The target was a TetR/AcrR family transcriptional regulator from Saccharopolyspora.

Target sequence: MSRSGAEATTMRAIAAEAGVTTGSVTHYFEDKADVMTAVLEHNNRYSLQRITEASEGLRGLAAVRACALALMPTEAGVMSMWRVWLAFWTSGYPDPSGAWELQGGYHSWRDGMRAHLAEAVRDGEIPSGLNLRYEADRIGALVAGVGLVFGPAHLNRAGSTRTLRMLDDHLAGIAEGVHRG

Starting minibinder sequence: MSEAEIIRETFRKGLIALSEGNKPEALRQFFELLKILERAMARARREGASEEVIESLDILYAITESLVAVTRASS

Here is the predicted structure of the unmutated complex.
């Protein structure tokens, strides 16, 4: 099942969702694997820009919350990011390392999150002795679960409220030394 | 099929089911994926896989747990 019209239409849809013109995509790339990689890398850079801007000037739990909120599917641009990631995962594109490469941008996000959690420990906002990599991974997993469930679907106002509550409940649990999973 | 291919296909099936609104099927796939990932992590540790490989499996496990929790809460 491979080629031509249906796959070309899918690639154009993915490129359009990522804000890349279809003409430039097809002109510069020799096969669909190159196009999918370029689209994914663009999407990851956009998400990183949002995270950086959202946490600018913040530290500790405030920065943690801002980084997580930057990826919540509460507005069209963020919903588009999650649709691109979902399309990538459902297209049959990647080798097994592609599953982990969705996580390549994730590692950068996690390292920043760990730094902000360390600030939160120093500022007395959360207990010392927590495994900060594990806590960052749990927050990242919550964000990904919310993004993949609600991003491709039209998230209504009630859904937005529920996702924000889930995030805030999770952060409160960390601050109280109670893990919610 | 390789273990990695099985992991990928199980994840894909769960995500496709979600996009179709079929939450029971999505949950079935995600629960199966959790079991597959537990076995993969145990094997990877026993065989001395790199920390990067083990870490990637741990992250996917956490994401899959989150998908279960959020899918259940979305009803």
């Amino acid at each position: 099942m491979s080629r031509s019209g249906a796959e070309a239409t899918t690639m154009r849809a993915i490129a359009a969702e990522a804000g890349v013109t279809t003409g430039s995509v097809t002109h510069y790339f020799e096969d669909k694997a190159d196009v999918m990689t370029a689209v994914l890398e663009h999407n990851n850079r956009y998400s990183l820009q949002r995270i950086t801007e959202a946490s600018e000037g913040l530290r500790g739990l405030a920065a943690v919350r801002a980084c997580a909120l930057a990826l919540m599917p509460t507005e069209a641009g963020v919903m588009s990011m999650w649709r691109v990631w979902l399309a990538f995962w459902t297209s049959g594109y990647p080798d097994p390392s592609g599953a982990w490469e969705l996580q390549g941008g994730y590692h950068s996000w996690r390292d920043g999150m760990r730094a902000h959690l360390a600030e939160a420990v120093r500022d007395g906002e959360i207990p010392s002795g927590l495994n900060l990599r594990y806590e960052a991974d749990r927050i990242g997993a919550l964000v990904a679960g919310v993004g993949l469930v609600f991003g491709p679907a039209h998230l209504n106002r009630a859904g937005s409220t529920r996702t924000l509550r889930m995030l805030d409940d999770h952060l409160a649990g960390i601050a109280e030394g109670v893990h919610r999973g | 099929m390789s273990e990695a291919e099985i992991i990928r296909e199980t994840f894909r099936k769960g995500l496709i089911a979600l996009s179709e609104g079929n939450k029971p099927e999505a949950l079935r796939q995600f629960f199966e994926l959790l079991k597959i990932l537990e076995r993969a992590m145990a094997r990877a540790r026993r065989e001395g896989a790199s920390e990067e490989v083990i870490e990637s499996l741990d992250i996917l496990y956490a994401i899959t747990e989150s998908l279960v929790a959020v899918t259940r809460a979305s009803s």

All structures and effects on binding described here came from computational prediction, not from laboratory measurement.

The first step was E55K. Swapped into the starting design, it was predicted to impair binding severely. The binder's E55, on helix 3, had formed salt bridges with the target's R110 and R133 and rested against R133. With lysine there, the binder could not be placed reliably on the target. The likely cause was charge reversal, since a positive side chain facing arginines turns attraction into repulsion. The starting design remained the current lead.

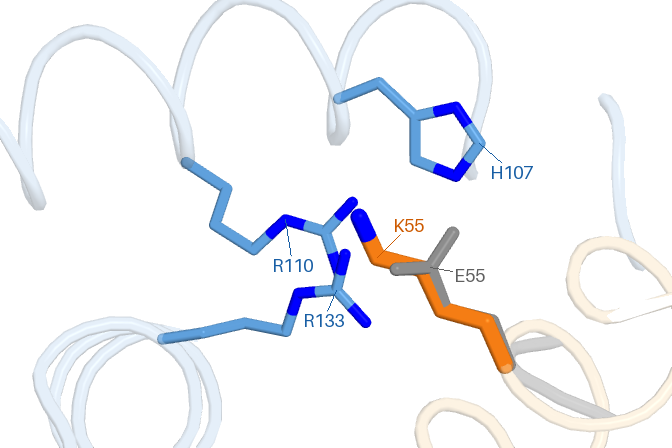
E55K laid onto the earlier design's pose near target H107, R110 and R133, with the old side chain gray, the new one orange and target residues blue. Throughout, dashed lines are the polar contacts of just the one model drawn; some don't hold up in repeat predictions, and the text doesn't count them.

Next came S74I, whose computed affinity declined relative to the current lead. The binder's S74, in the loop after helix 3, lay against the target's F150. Isoleucine kept that contact, and elsewhere the binder's S56 gained a hydrogen bond to the target's E101. A greasy side chain beside an aromatic ring is usually a reasonable pairing, so the contacts did not explain the decline. Serine was kept.

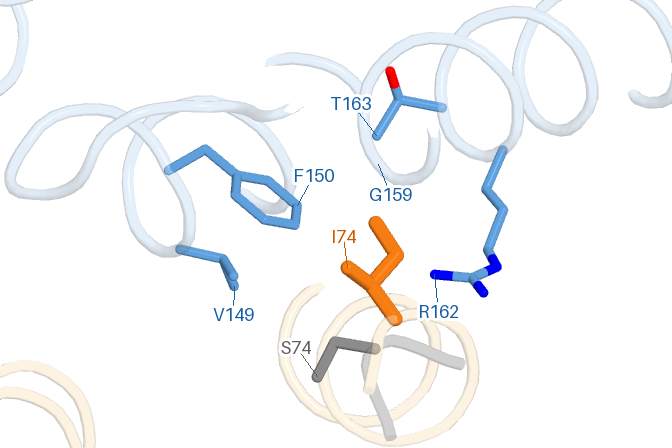
S74I with target V149, F150, G159, R162 and T163.

The L57I variant, modelled in complex with the target, was seemingly a weaker binder. The binder's L57, on helix 3, had made no consistent contact with the target, yet the variant's position on the target became uncertain. Isoleucine branches closer to the backbone than leucine does, which may have disturbed the helix or the binder's own packing. The substitution was dropped.

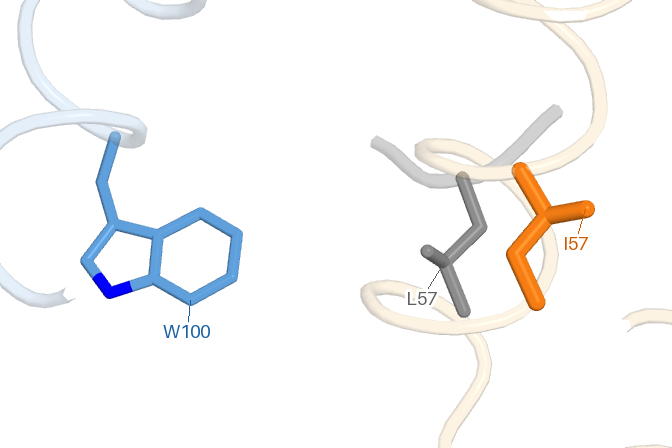
L57I with target W100.

With S56I, predicted binding weakened sharply. The binder's S56, also on helix 3, had no lasting contact with the target in the current lead, but replacing this small polar residue with a bulky hydrophobic one left no dependable model of the complex. No lost contact could account for that, and serine stayed.

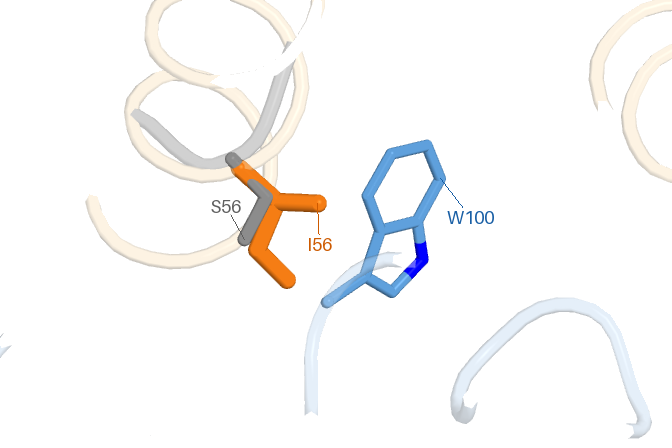
S56I laid onto the earlier design's pose, beside target W100.

The following step made S56G at the same position, and the expected effect on affinity was strongly detrimental. Again the binding arrangement could not be settled. Glycine has no side chain, so excess bulk could not explain both results. Both substitutions removed the serine hydroxyl, which may have mattered in a way the current lead's contacts did not reveal. S56 was retained.

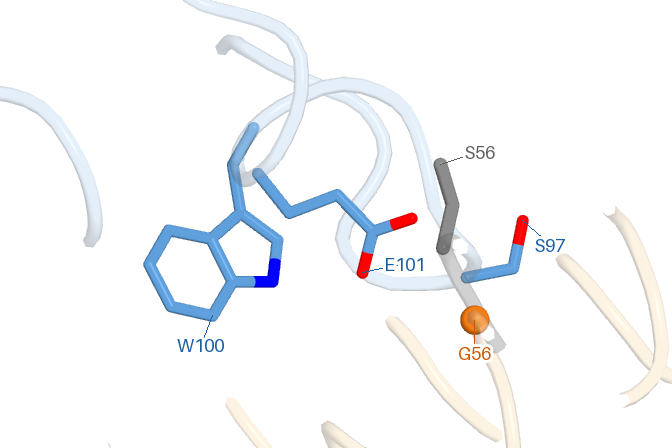
S56G with target S97, W100 and E101.

What R12M produced in the prediction was much weaker binding. The binder's R12, on helix 1, had leaned on the target's T90, and with methionine no trustworthy complex emerged. Methionine can imitate the long nonpolar stem of arginine but lacks its charged, hydrogen-bonding tip, so the result suggested that this site needed more than packing. Arginine stayed.

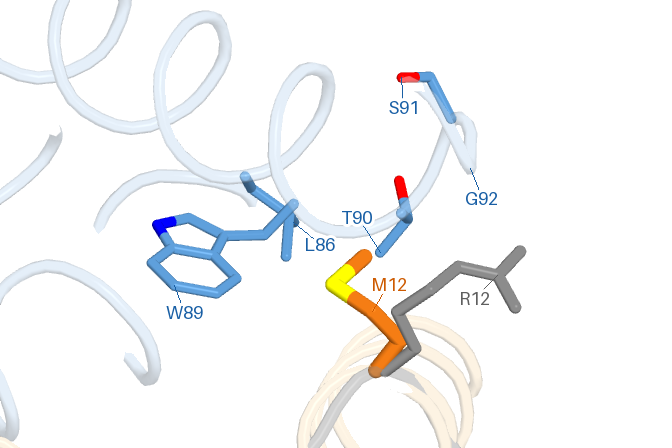
R12M laid onto the earlier design's pose, with target L86, W89, T90, S91 and G92.

Introduced into the current lead, V70M was predicted to damage binding heavily. The binder's V70, on helix 3, had nestled against the target's G145, V146, V149, F150 and M166, whereas the methionine variant had no well-defined placement. A target glycine lets a partner helix approach closely, and the longer side chain probably did not fit in the space that remained. The substitution was not kept.

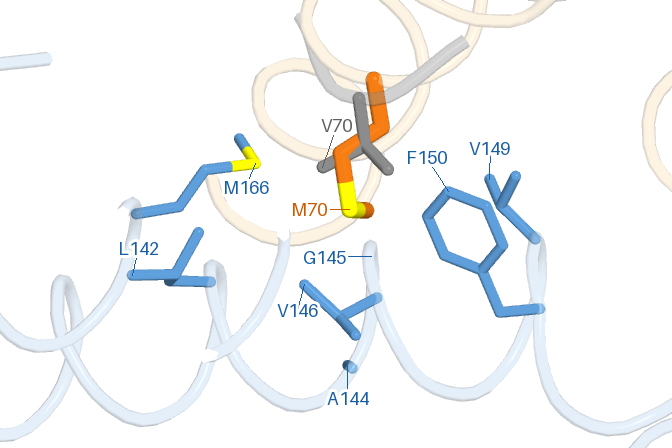
V70M laid onto the earlier design's pose, with target L142, A144, G145, V146, V149, F150 and M166.

The next step was V70A, and in silico its affinity fell far below that of the current lead. This variant could not be docked with any certainty either. Alanine would have left much of the same hydrophobic patch uncovered. Read together, the larger and smaller replacements suggested a site with a narrow size tolerance, well matched by valine, which remained in place.

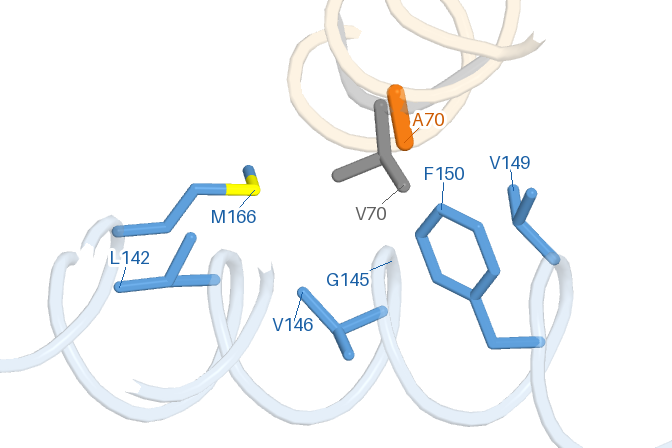
V70A with target L142, G145, V146, V149, F150 and M166.

Modelled with the target, the A73M variant appeared to be a stronger binder. The binder's A73, near the end of helix 3, had only grazed the target's R162. Methionine lay against both R162 and M166, although the binder's S66 lost its packing on the target's A141. The long, flexible side chain probably helped by covering the nonpolar stem of the arginine and reaching the target methionine. Unlike position 70, this site evidently had room to spare. The A73M variant became the current lead.

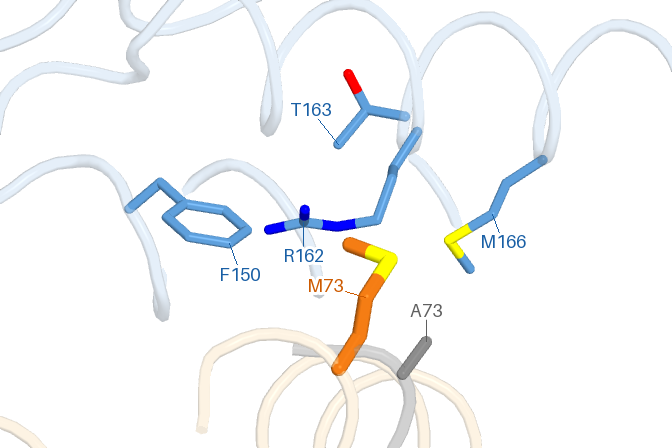
A73M with target F150, R162, T163 and M166.

With S66R added to that design, modelled binding weakened greatly. The binder's S66, on helix 3, had been hydrogen bonded to the backbone of the target's A141, and the arginine variant gave no credible arrangement of the two proteins. Serine is short enough to make such a bond where helices lie close together. Arginine was probably too large for the gap and would have brought a charge onto a mostly nonpolar surface. Serine was kept.

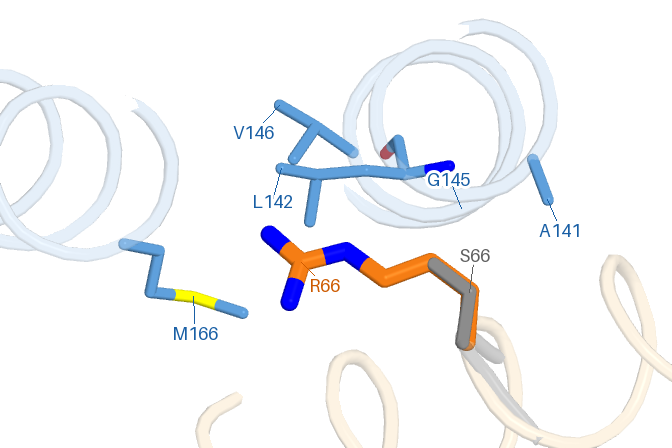
S66R laid onto the earlier design's pose, with target A141, L142, G145, V146 and M166.

For E55V, the computed effect on affinity was severely detrimental. In the current lead, the binder's E55 formed a salt bridge with the target's R133, and with valine the binder's placement became unreliable. Valine could neither pair with the arginine nor repel it. Since a neutral residue fared badly just as lysine had, the negative charge itself appeared to matter. The substitution was discarded.

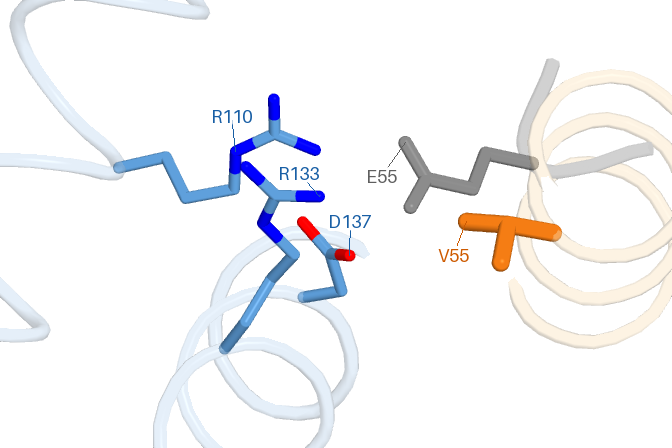
E55V with target R110, R133 and D137.

What A62L yielded was much tighter predicted binding. The binder's A62, on helix 3, had scarcely reached the target's A141. Leucine extended to the target's Y134, D137 and R138, and the binder's S66 regained its packing on A141. Although these new neighbours carry polar or charged ends, the tyrosine ring and the carbon stems of the others offer nonpolar surface. Leucine plausibly filled space that alanine had left empty there. The design carrying both A73M and A62L became the current lead.

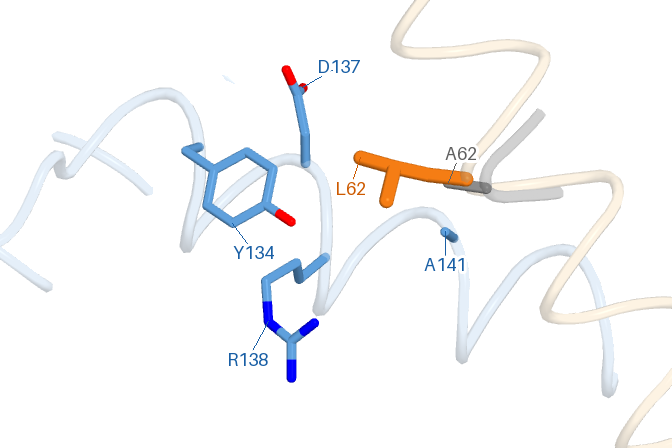
A62L with target Y134, D137, R138 and A141.

Swapped into this new lead, L62K was predicted to impair binding drastically. The leucine's packing on the target's Y134, D137 and R138 gave way to a complex that could not be modelled with confidence. Lysine might in principle have paired with D137, but it would also have put a positive charge near R138 and given up leucine's branched hydrophobic tip. The comparison of alanine, leucine and lysine suggested that nonpolar bulk counted here, rather than length alone. Leucine stayed.

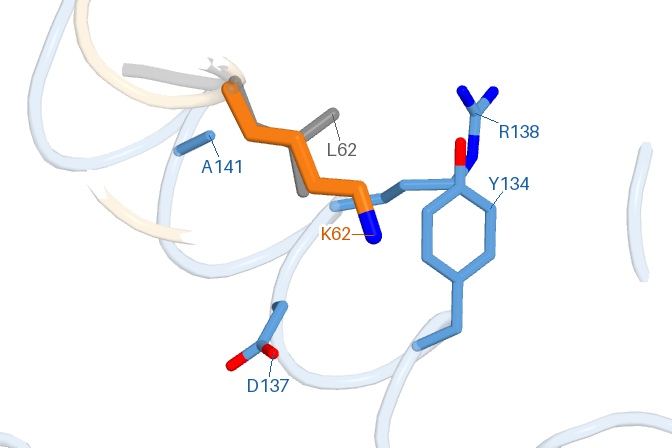
L62K laid onto the earlier design's pose, with target Y134, D137, R138 and A141.

The computed affinity of the K13R variant was about on par with the current lead. At binder position 13, on helix 1, neither lysine nor arginine made persistent contact with the target. Exchanging one long positive side chain for another at such a position would be expected to change little. The substitution was not carried forward.

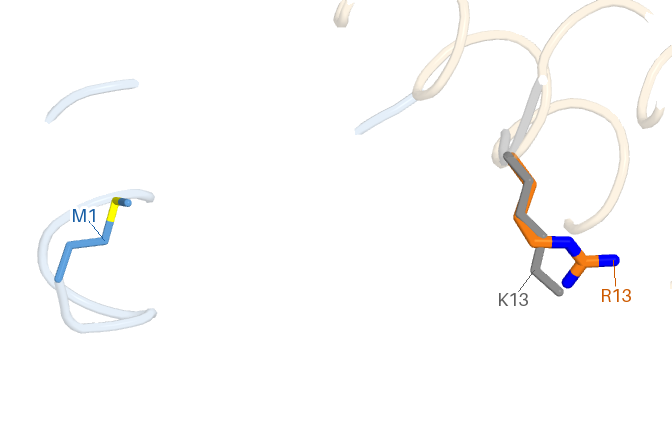
K13R with target M1.

The E55D variant, modelled against the target, was seemingly a stronger binder. In the current lead, the binder's E55 had rested on the target's R133 and formed a salt bridge with it. Aspartate formed salt bridges with both R110 and R133, though it no longer packed on R133 and sat close to the like charge of the target's D137. The shorter side chain apparently positioned the carboxylate better between the arginines, enough to outweigh that repulsion. This agreed with the lysine and valine results in pointing to a need for an acid, and E55D was kept.

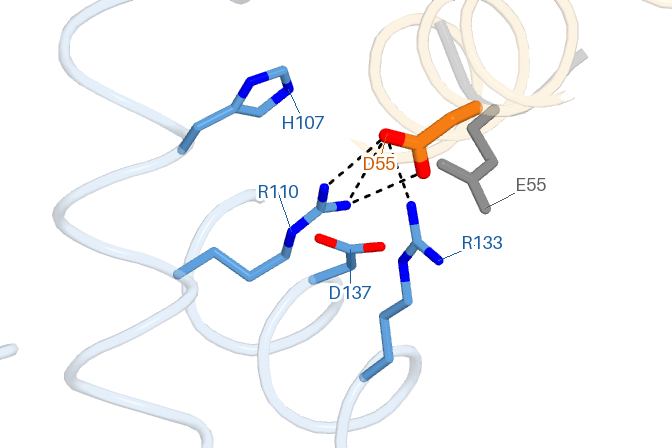
E55D with target H107, R110, R133 and D137.

The best design overall therefore carried E55D, A62L and A73M. It was predicted to bind far better than the starting design, and its interface was modelled with confidence.

Final sequence: MSEAEIIRETFRKGLIALSEGNKPEALRQFFELLKILERAMARARREGASEEVIDSLDILYLITESLVAVTRMSS

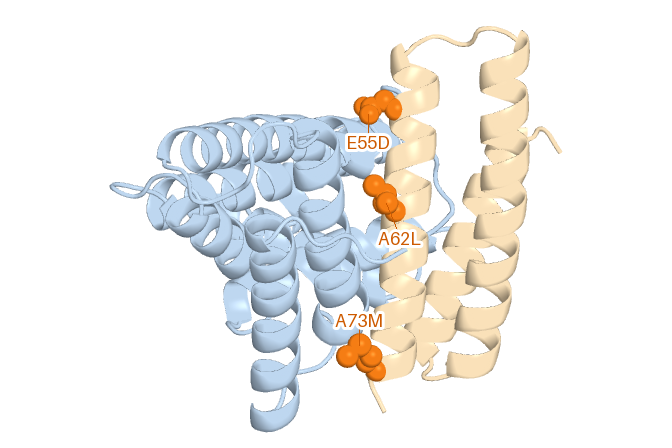
The whole final complex, with the target pale blue, the binder pale orange and the side chains that differ from the start shown as orange spheres.

Taken together, the predictions favored a binder whose helix 3 laid a largely hydrophobic face along the target, anchored by an acid at one end. Binder position 55 needed a negative charge for the target's R110 and R133, with aspartate preferred to glutamate. Leucine at 62 and methionine at 73 were favored over alanine, reaching the target's Y134 and D137 and its R162 and M166, respectively. The close-fitting positions called for compact side chains: serine at 66 to bond with the backbone of the target's A141, and valine at 70 against its G145, V146, V149 and F150.

On helix 1, arginine was favored at 12, where in the final model it packed on the target's T90 and G92 and hydrogen bonded to the T90 backbone. The binder's hydrophobic F11, L15, I16, L18, I59, I63 and L67 carried much of the remaining interface, but none was varied, so their preferences were untested.

The predictions argued against losing the acid at 55, placing lysine at 62 or arginine at 66, making residue 70 larger or smaller, and putting methionine at 12 or isoleucine at 74. They also favored leaving S56 and L57 alone, even though neither touched the target consistently.